# Side-chain replacements in a minibinder against a phage head-tail adaptor

The site studied here, on a phage head-tail adaptor from Rhizobiaceae, posed a problem of mixed chemistry. It combined nonpolar side chains, which favor burial, with acidic groups and exposed backbone, which need polar partners or water. An 89-residue helical minibinder had to accommodate both on one face.

Target sequence: MTGAGQLRERIALEARSMDDDGFGNTFPGGPFVAQFTAPARRQILRGDESVMNAKLTGVQTVVWTIRYQPAVIPMDNTWRVKDLRSGKLYNIVSVEPDERSAFVSIVCKSGINA

Starting binder: SSPLERRQYKMIKKLLEKIFEKFGISEEDREEIRREFDEQASKGRSPQYILIKLLNKFNKLGLSYAIRRAIGNILAALAREFEAEEAAQ

Computed backbone of the complex, before any changes:
Amino acid sequence: MTGAGQLRERIALEARSMDDDGFGNTFPGGPFVAQFTAPARRQILRGDESVMNAKLTGVQTVVWTIRYQPAVIPMDNTWRVKDLRSGKLYNIVSVEPDERSAFVSIVCKSGINA
Amino acid sequence: SSPLERRQYKMIKKLLEKIFEKFGISEEDREEIRREFDEQASKGRSPQYILIKLLNKFNKLGLSYAIRRAIGNILAALAREFEAEEAAQ
């Protein structure tokens, strides 16, 4: 399949384990645990607003694209992406399927300290 | 859409109503979720696309983290059933 040839990076999709007080006050306070890994493509969004925001905040929007699998369904903005080559961490903002659901775009903010 | 896809749409709709009842989702929010489903289904979107969009909508409703995670796990379980059904064809 020609689509897989463009997924030259590898990432881990990580969720925090639940920190538990037992009474509906659960929260993602535990350590991040990799839920799955996937081949991925990194794309840095470029545009006047994106460049301006990066200069003002030190934070840039990055899109990670992976092939669809059911494991993507529970992902949300409490998860993070770990680039397995560099170790760099990315906060997830949203998860967006393509029209045919062959691929999923994970919109992230770069910069661990942001 | 295929007969399998139409059945999967029906399963999603049924599951949404169970989620609404189980978690006490307000009628306003239920209608917003139903509108999202109807819009994407009318566009011929795959069941997988729809499940992702629905979770995105649930995540914007101001629900507690525990409820959002439970809904995500429920939708993911259905997605796994769909994958198994497609592999059996």
């Amino acid at each position: 399949m020609t689509g897989a040839g463009q997924l030259r990076e590898r990432i881990a999709l990580e969720a925090r384990s639940m920190d538990d007080d037992g009474f509906g006050n659960t929260f993602p306070g535990g350590p991040f645990v990799a839920q799955f890994t996937a081949p991925a493509r990194r794309q840095i969004l470029r545009g006047d607003e994106s460049v301006m925001n990066a200069k003002l905040t030190g934070v840039q929007t990055v899109v990670w694209t992976i092939r669809y699998q059911p494991a993507v369904i529970p992902m949300d903005n409490t998860w993070r992406v770990k680039d397995l080559r560099s170790g760099k961490l990315y906060n997830i903002v949203s998860v967006e399927p393509d029209e045919r659901s062959a691929f999923v775009s994970i919109v992230c903010k770069s910069g661990i300290n942001a | 859409s295929s007969p399998l896809e139409r059945r999967q749409y029906k399963m999603i709709k049924k599951l949404l109503e169970k989620i609404f009842e189980k978690f006490g989702i307000s009628e306003e929010d239920r209608e917003e979720i139903r509108r999202e489903f109807d819009e994407q289904a009318s566009k011929g979107r795959s069941p997988q696309y729809i499940l992702i969009k629905l979770l995105n909508k649930f995540n914007k409703l101001g629900l507690s983290y525990a409820i959002r995670r439970a809904i995500g796990n429920i939708l993911a379980a259905l997605a796994r059933e769909f994958e198994a059904e497609e592999a059996a064809q």

All structures and binding outcomes below were computed, and none was measured experimentally.

In the starting model, binder helix 3 and the loop before it met target Y68, V72 to P74 and the stretch from V95 to S101. Helix 4 ran from target P70 toward R16, M18, F27 and P28. Each step made one replacement in the current lead, initially the starting binder, and was judged against that lead.

## 1. R80→K

Predicted affinity for the target fell after R80→K. In helix 4, the binder's arginine had rested against target P70, and with lysine the complex could not be modelled with confidence. Both residues are positive, so the difference probably lay in arginine's longer reach or its flat guanidinium group. R80 was retained.

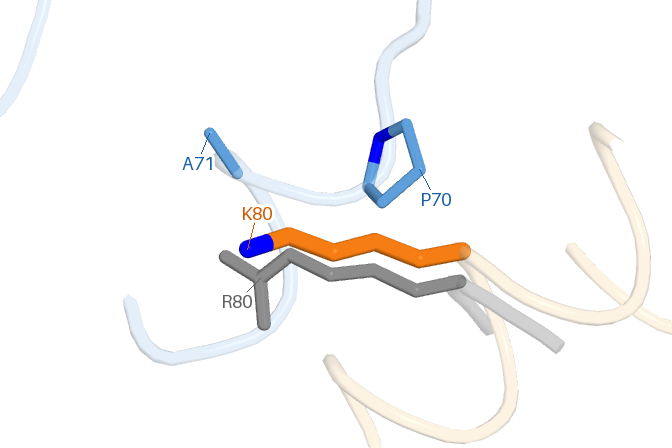
R80→K near target P70 and A71, with the old side chain in gray, the new one in orange and target residues in blue. Dashes in these pictures mark polar contacts in a single prediction; only those that persist from model to model count as bonds in the text.

## 2. Y49→F

With Y49→F, the binder was expected to bind the target about as avidly as before. Phenylalanine at this helix 3 position covered target P97, D98 and E99, just as tyrosine had. The ring therefore seemed to supply the useful contact, with little help from the hydroxyl. The current lead kept tyrosine.

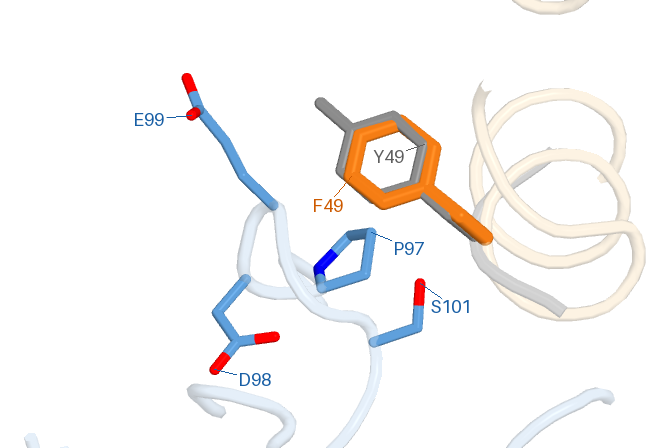
Y49→F beside target P97, D98, E99 and S101.

## 3. G72→V

Modelling suggested that G72→V severely hindered recognition of the target. The binder's glycine, in helix 4, had only grazed target I73 and P74, and the valine variant had no reliable bound arrangement. Such light contact may have marked a close approach with no room for a branched side chain. The replacement was dropped.

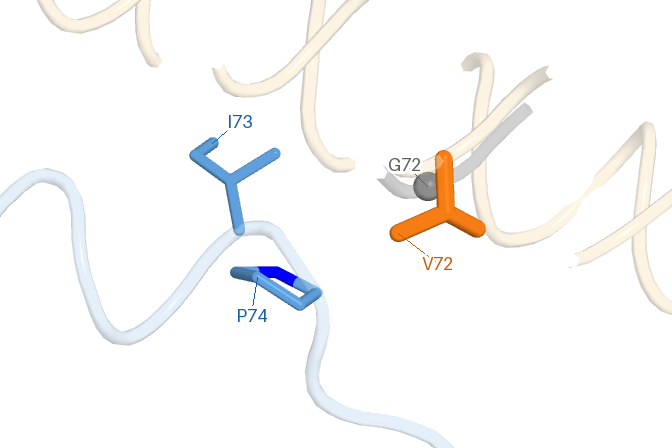
G72→V next to target I73 and P74.

## 4. I52→L

Computed affinity dropped sharply after I52→L. From helix 3, the isoleucine had fitted among target Y68, V72, I73 and P97, whereas leucine left the binder's placement uncertain. The two isomers are similarly hydrophobic but branch at different carbons, which suggested that this cluster selected for shape. Isoleucine stayed.

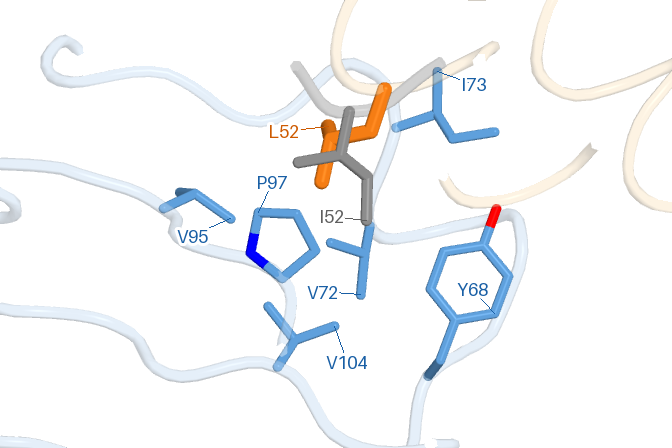
I52→L among target Y68, V72, I73, V95, P97 and V104.

## 5. A66→S

The binder carrying A66→S was predicted to hold the target much as before. Alanine and serine at this helix 4 position both made only glancing contact with target T26. The added hydroxyl found no steady hydrogen-bond partner on the target, and the current lead was unchanged.

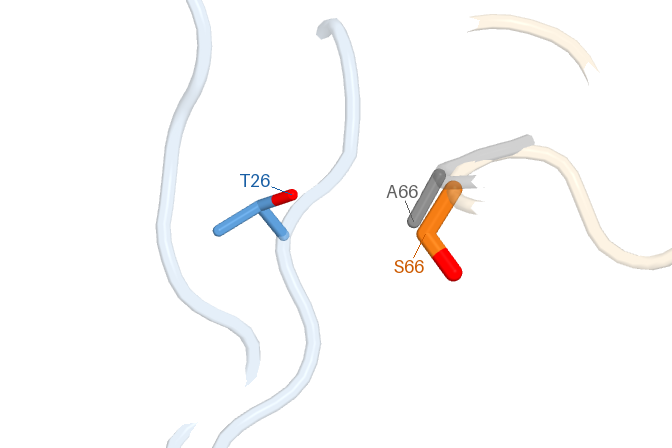
A66→S near target T26.

## 6. N59→Q

The model indicated that N59→Q had little effect on recognition. Asparagine in helix 3 had scarcely reached target M75 and D76, while the longer glutamine hydrogen-bonded to the M75 backbone and lay against D76. Elsewhere, binder R69 lost its hydrogen bond to the backbone of target R16. Gain and loss may have cancelled, and the replacement was not kept.

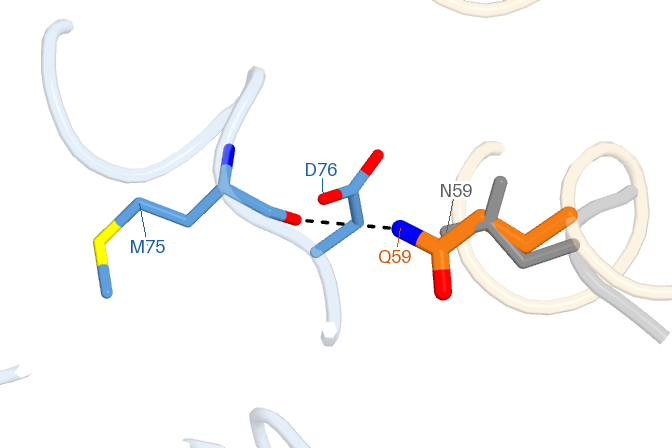
N59→Q beside target M75 and D76.

## 7. R45→E

Predicted affinity was greatly reduced after R45→E. The arginine, in the loop before helix 3, had lain against target E99 and formed a salt bridge with it. No dependable complex emerged with glutamate. Reversing the charge presumably turned attraction into repulsion at this acidic part of the site, and R45 remained in place.

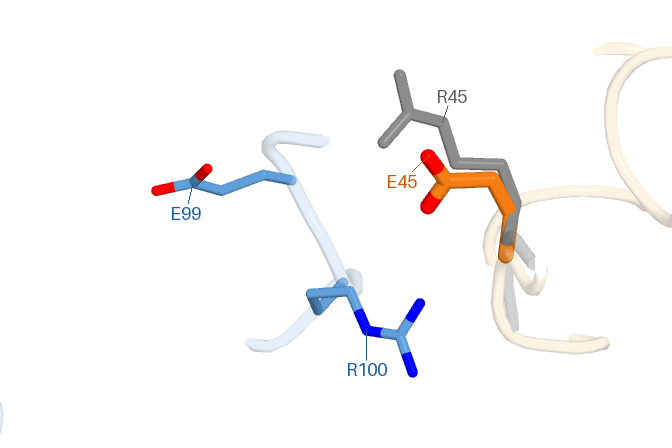
R45→E near target E99 and R100.

## 8. R69→H

With R69→H, the binder was expected to bind less avidly. Arginine had extended from helix 4 to hydrogen-bond with the backbone of target R16 and pack against M18. The histidine variant could not be placed reliably, possibly because its shorter, mostly neutral side chain could not serve both roles. It was set aside.

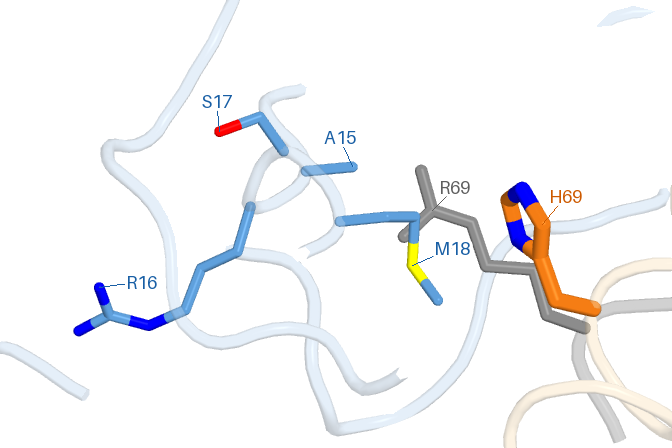
R69→H alongside target A15, R16, S17 and M18.

## 9. A79→L

The calculations suggested that A79→L strongly impaired recognition. The alanine methyl group on helix 4 had sat against target P70 and I73, and leucine yielded no trustworthy model of the complex. Although these neighbors were nonpolar, the space between them was probably too shallow for the larger residue. Alanine was kept.

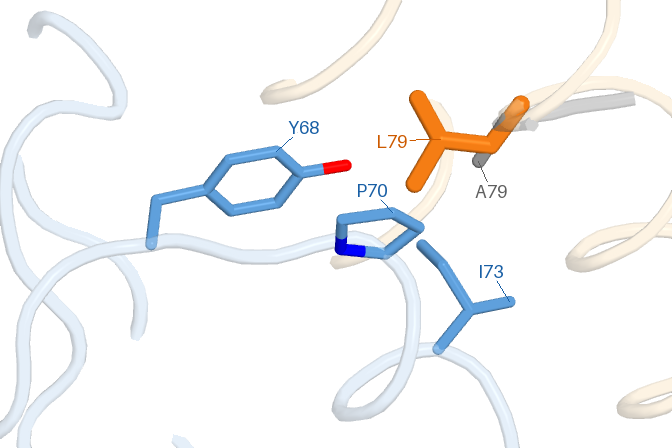
A79→L near target Y68, P70 and I73.

## 10. G72→N

Modelled affinity declined steeply after G72→N. Where the binder's glycine had brushed target I73 and P74, asparagine left the binding geometry unresolved. A polar side chain had now fared as poorly as nonpolar valine, pointing to added volume as the likely cause. The current lead retained glycine.

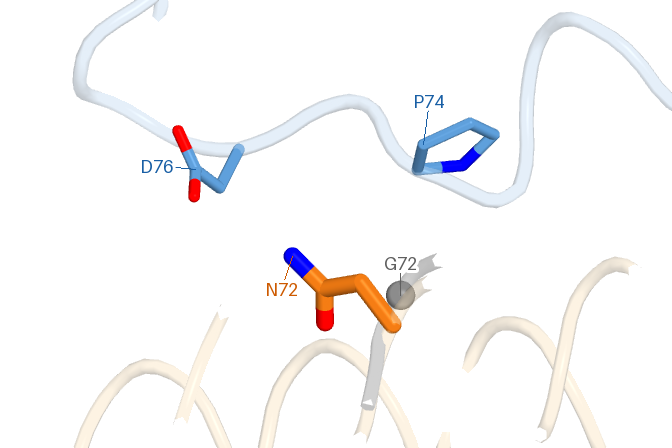
G72→N beside target P74 and D76.

## 11. Q48→P

With Q48→P, the binder was predicted to bind the target more avidly. Both residues packed against target Y68 from the start of helix 3, so the contacts alone did not explain the gain. Proline is often tolerated in a helix's first turn, where it may have stiffened the backbone while presenting a nonpolar ring to the tyrosine. This variant became the current lead.

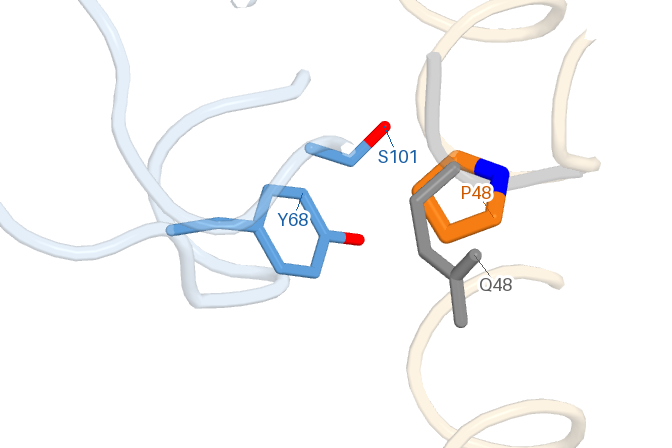
Q48→P next to target Y68 and S101.

## 12. G72→L

Modelling indicated that G72→L badly disrupted recognition. Glycine's light contact with target I73 and P74 again gave way to a complex too uncertain to interpret. Valine, asparagine and leucine differ in polarity and branching, so their shared outcome suggested that helix 4 passed too near the target here for side chains of that size. Leucine was discarded.

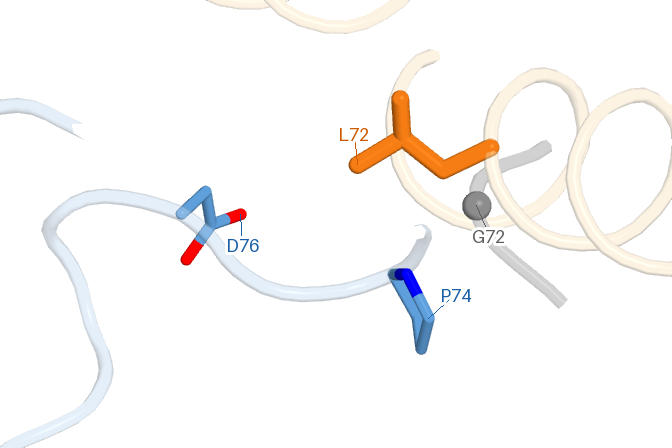
G72→L near target P74 and D76.

## 13. A41→V

Predicted affinity was essentially unchanged after A41→V. This position lay in binder helix 2, and neither alanine nor valine made persistent contact with the target. The extra nonpolar bulk apparently had nothing to offer the interface and was not carried forward.

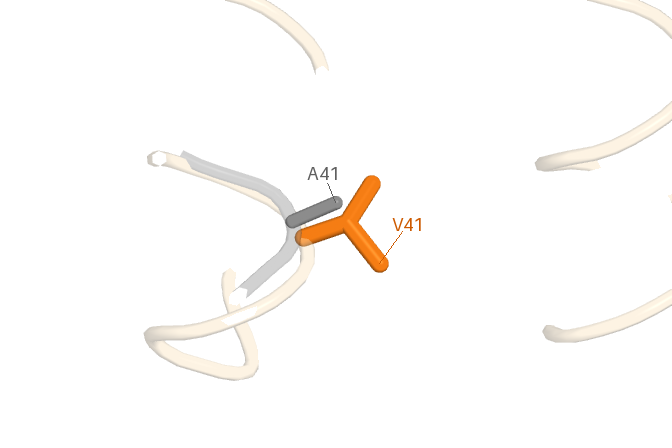
A41→V, with no target residue close enough to be drawn.

## 14. N56→Q

The binder carrying N56→Q was expected to bind more tightly. Glutamine in helix 3 preserved asparagine's hydrogen bond to the backbone of target V95. Meanwhile, binder K53 lost its salt bridge to target E96, and binder Y65 lost contact with target T78. The extra methylene may have eased the hydrogen-bond geometry, although the contacts did not account for the improvement. Q56 joined P48 in the current lead.

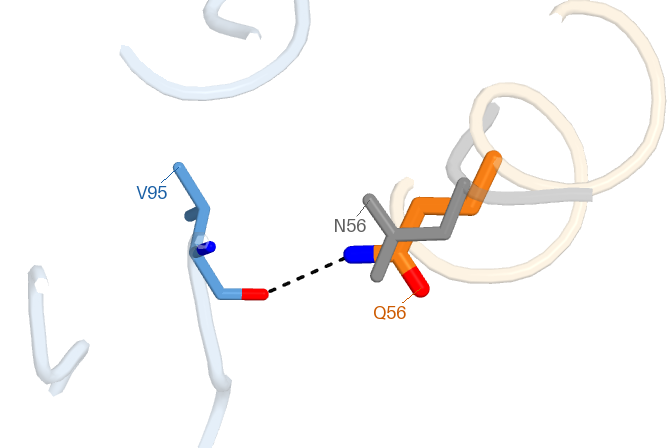
N56→Q beside target V95.

## 15. L55→M

The model suggested that L55→M enhanced recognition. Leucine in helix 3 had packed against target P74, whereas methionine lay against I73. The hydrogen bond from binder S46 to target S101 also disappeared. A flexible, unbranched side chain may have conformed better to this nonpolar patch, enough to outweigh that loss. M55 was added to the current lead.

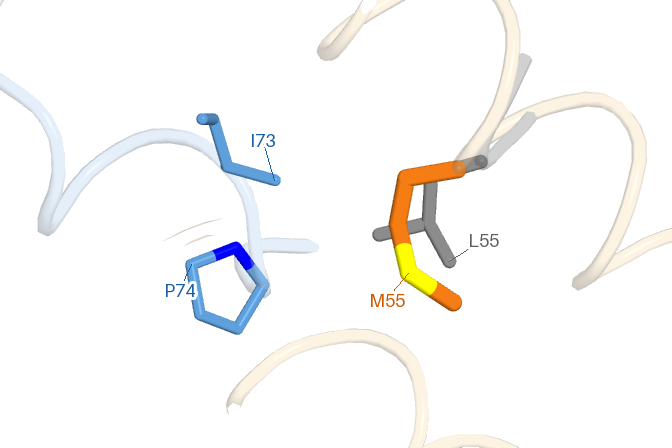
L55→M near target I73 and P74.

## 16. Y49→R

Computed affinity decreased after Y49→R. Tyrosine had spanned target P97, D98 and E99. Arginine still touched P97 and E99 and added a hydrogen bond to the P97 backbone, but it lost D98 and formed no salt bridge. Since phenylalanine had been tolerated, an aromatic face seemed to suit this position better than a positive charge, despite the nearby acids. Tyrosine was retained.

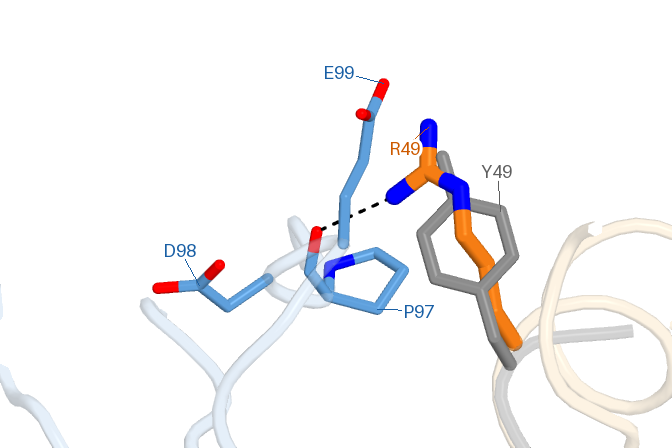
Y49→R beside target P97, D98 and E99.

## 17. A66→M

With A66→M, the binder was predicted to bind about as well as before. Alanine had only skirted target M18 and T26, while methionine reached far enough to pack against M18. As serine had also made little difference, the position appeared permissive, perhaps because it lay at the rim of the interface. The current lead kept alanine.

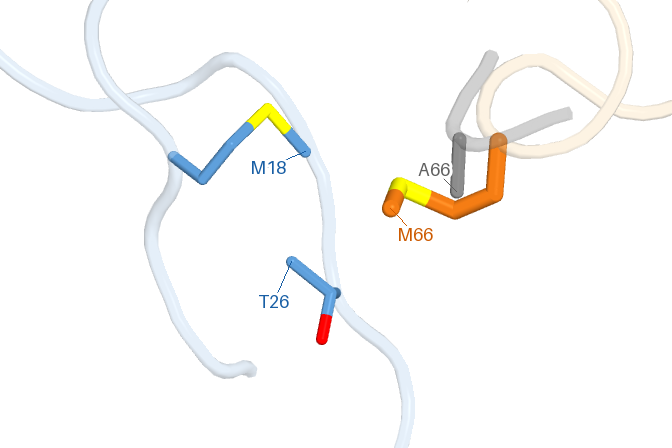
A66→M near target M18 and T26.

## 18. A76→M

The calculations indicated that A76→M left recognition largely unaffected. Alanine in helix 4 had contacted target P74, and methionine extended this to P70 and A71, while binder I52 regained contact with target I73. The broader packing may have been offset by the cost of ordering a flexible side chain. The replacement was not adopted.

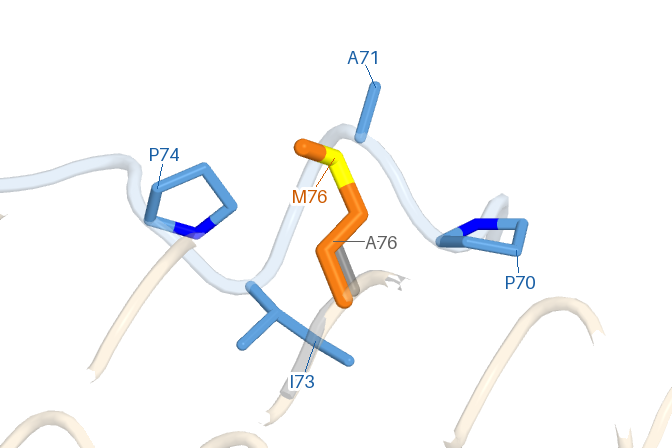
A76→M among target P70, A71, I73 and P74.

## The resulting design and the site's preferences

The best design overall was the lead from step 15, carrying Q48→P + N56→Q + L55→M. Its predicted binding was far better than that of the starting binder, and its interface was modelled with confidence.

Final binder: SSPLERRQYKMIKKLLEKIFEKFGISEEDREEIRREFDEQASKGRSPPYILIKLMQKFNKLGLSYAIRRAIGNILAALAREFEAEEAAQ

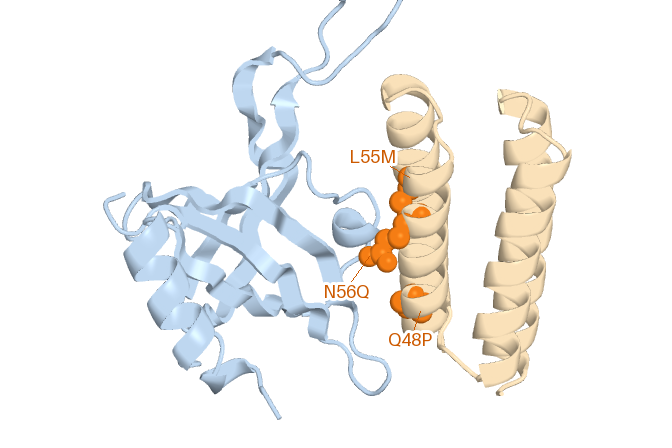
The whole final complex, with the target in pale blue, the binder in pale orange and the side chains that differ from the start as orange spheres.

The predictions favored a closely fitted nonpolar center. On binder helix 3, this meant proline at 48 against target Y68, isoleucine at 52 against Y68 and P97, and methionine at 55 against I73, which binder L51 and L75 also contacted. Position 49 was best served by an aromatic ring, tyrosine or phenylalanine, over target P97 to E99. On helix 4, glycine at 72 and alanine at 79 were preferred, apparently because they allowed a close approach to target P70, I73 and P74.

Around this center, the predictions favored long polar side chains: binder R45 paired with target E99, Q56 reaching the V95 backbone, R69 reaching the R16 backbone, and R80 lying against P70. Binder Y65 and E83 also packed against the target, at M18, F27 and P28 and at P70 respectively, but were not varied. Binder positions 41, 59, 66 and 76 tolerated the replacements tried without clear benefit.

The changes to avoid, by these predictions, were added bulk at binder positions 72 and 79, a negative charge at 45, arginine at 49, and even the modest-looking swaps I52→L, R69→H and R80→K. Extra contacts alone did not ensure a better design, and all the computed gains came from refining helix 3 positions that already touched the target.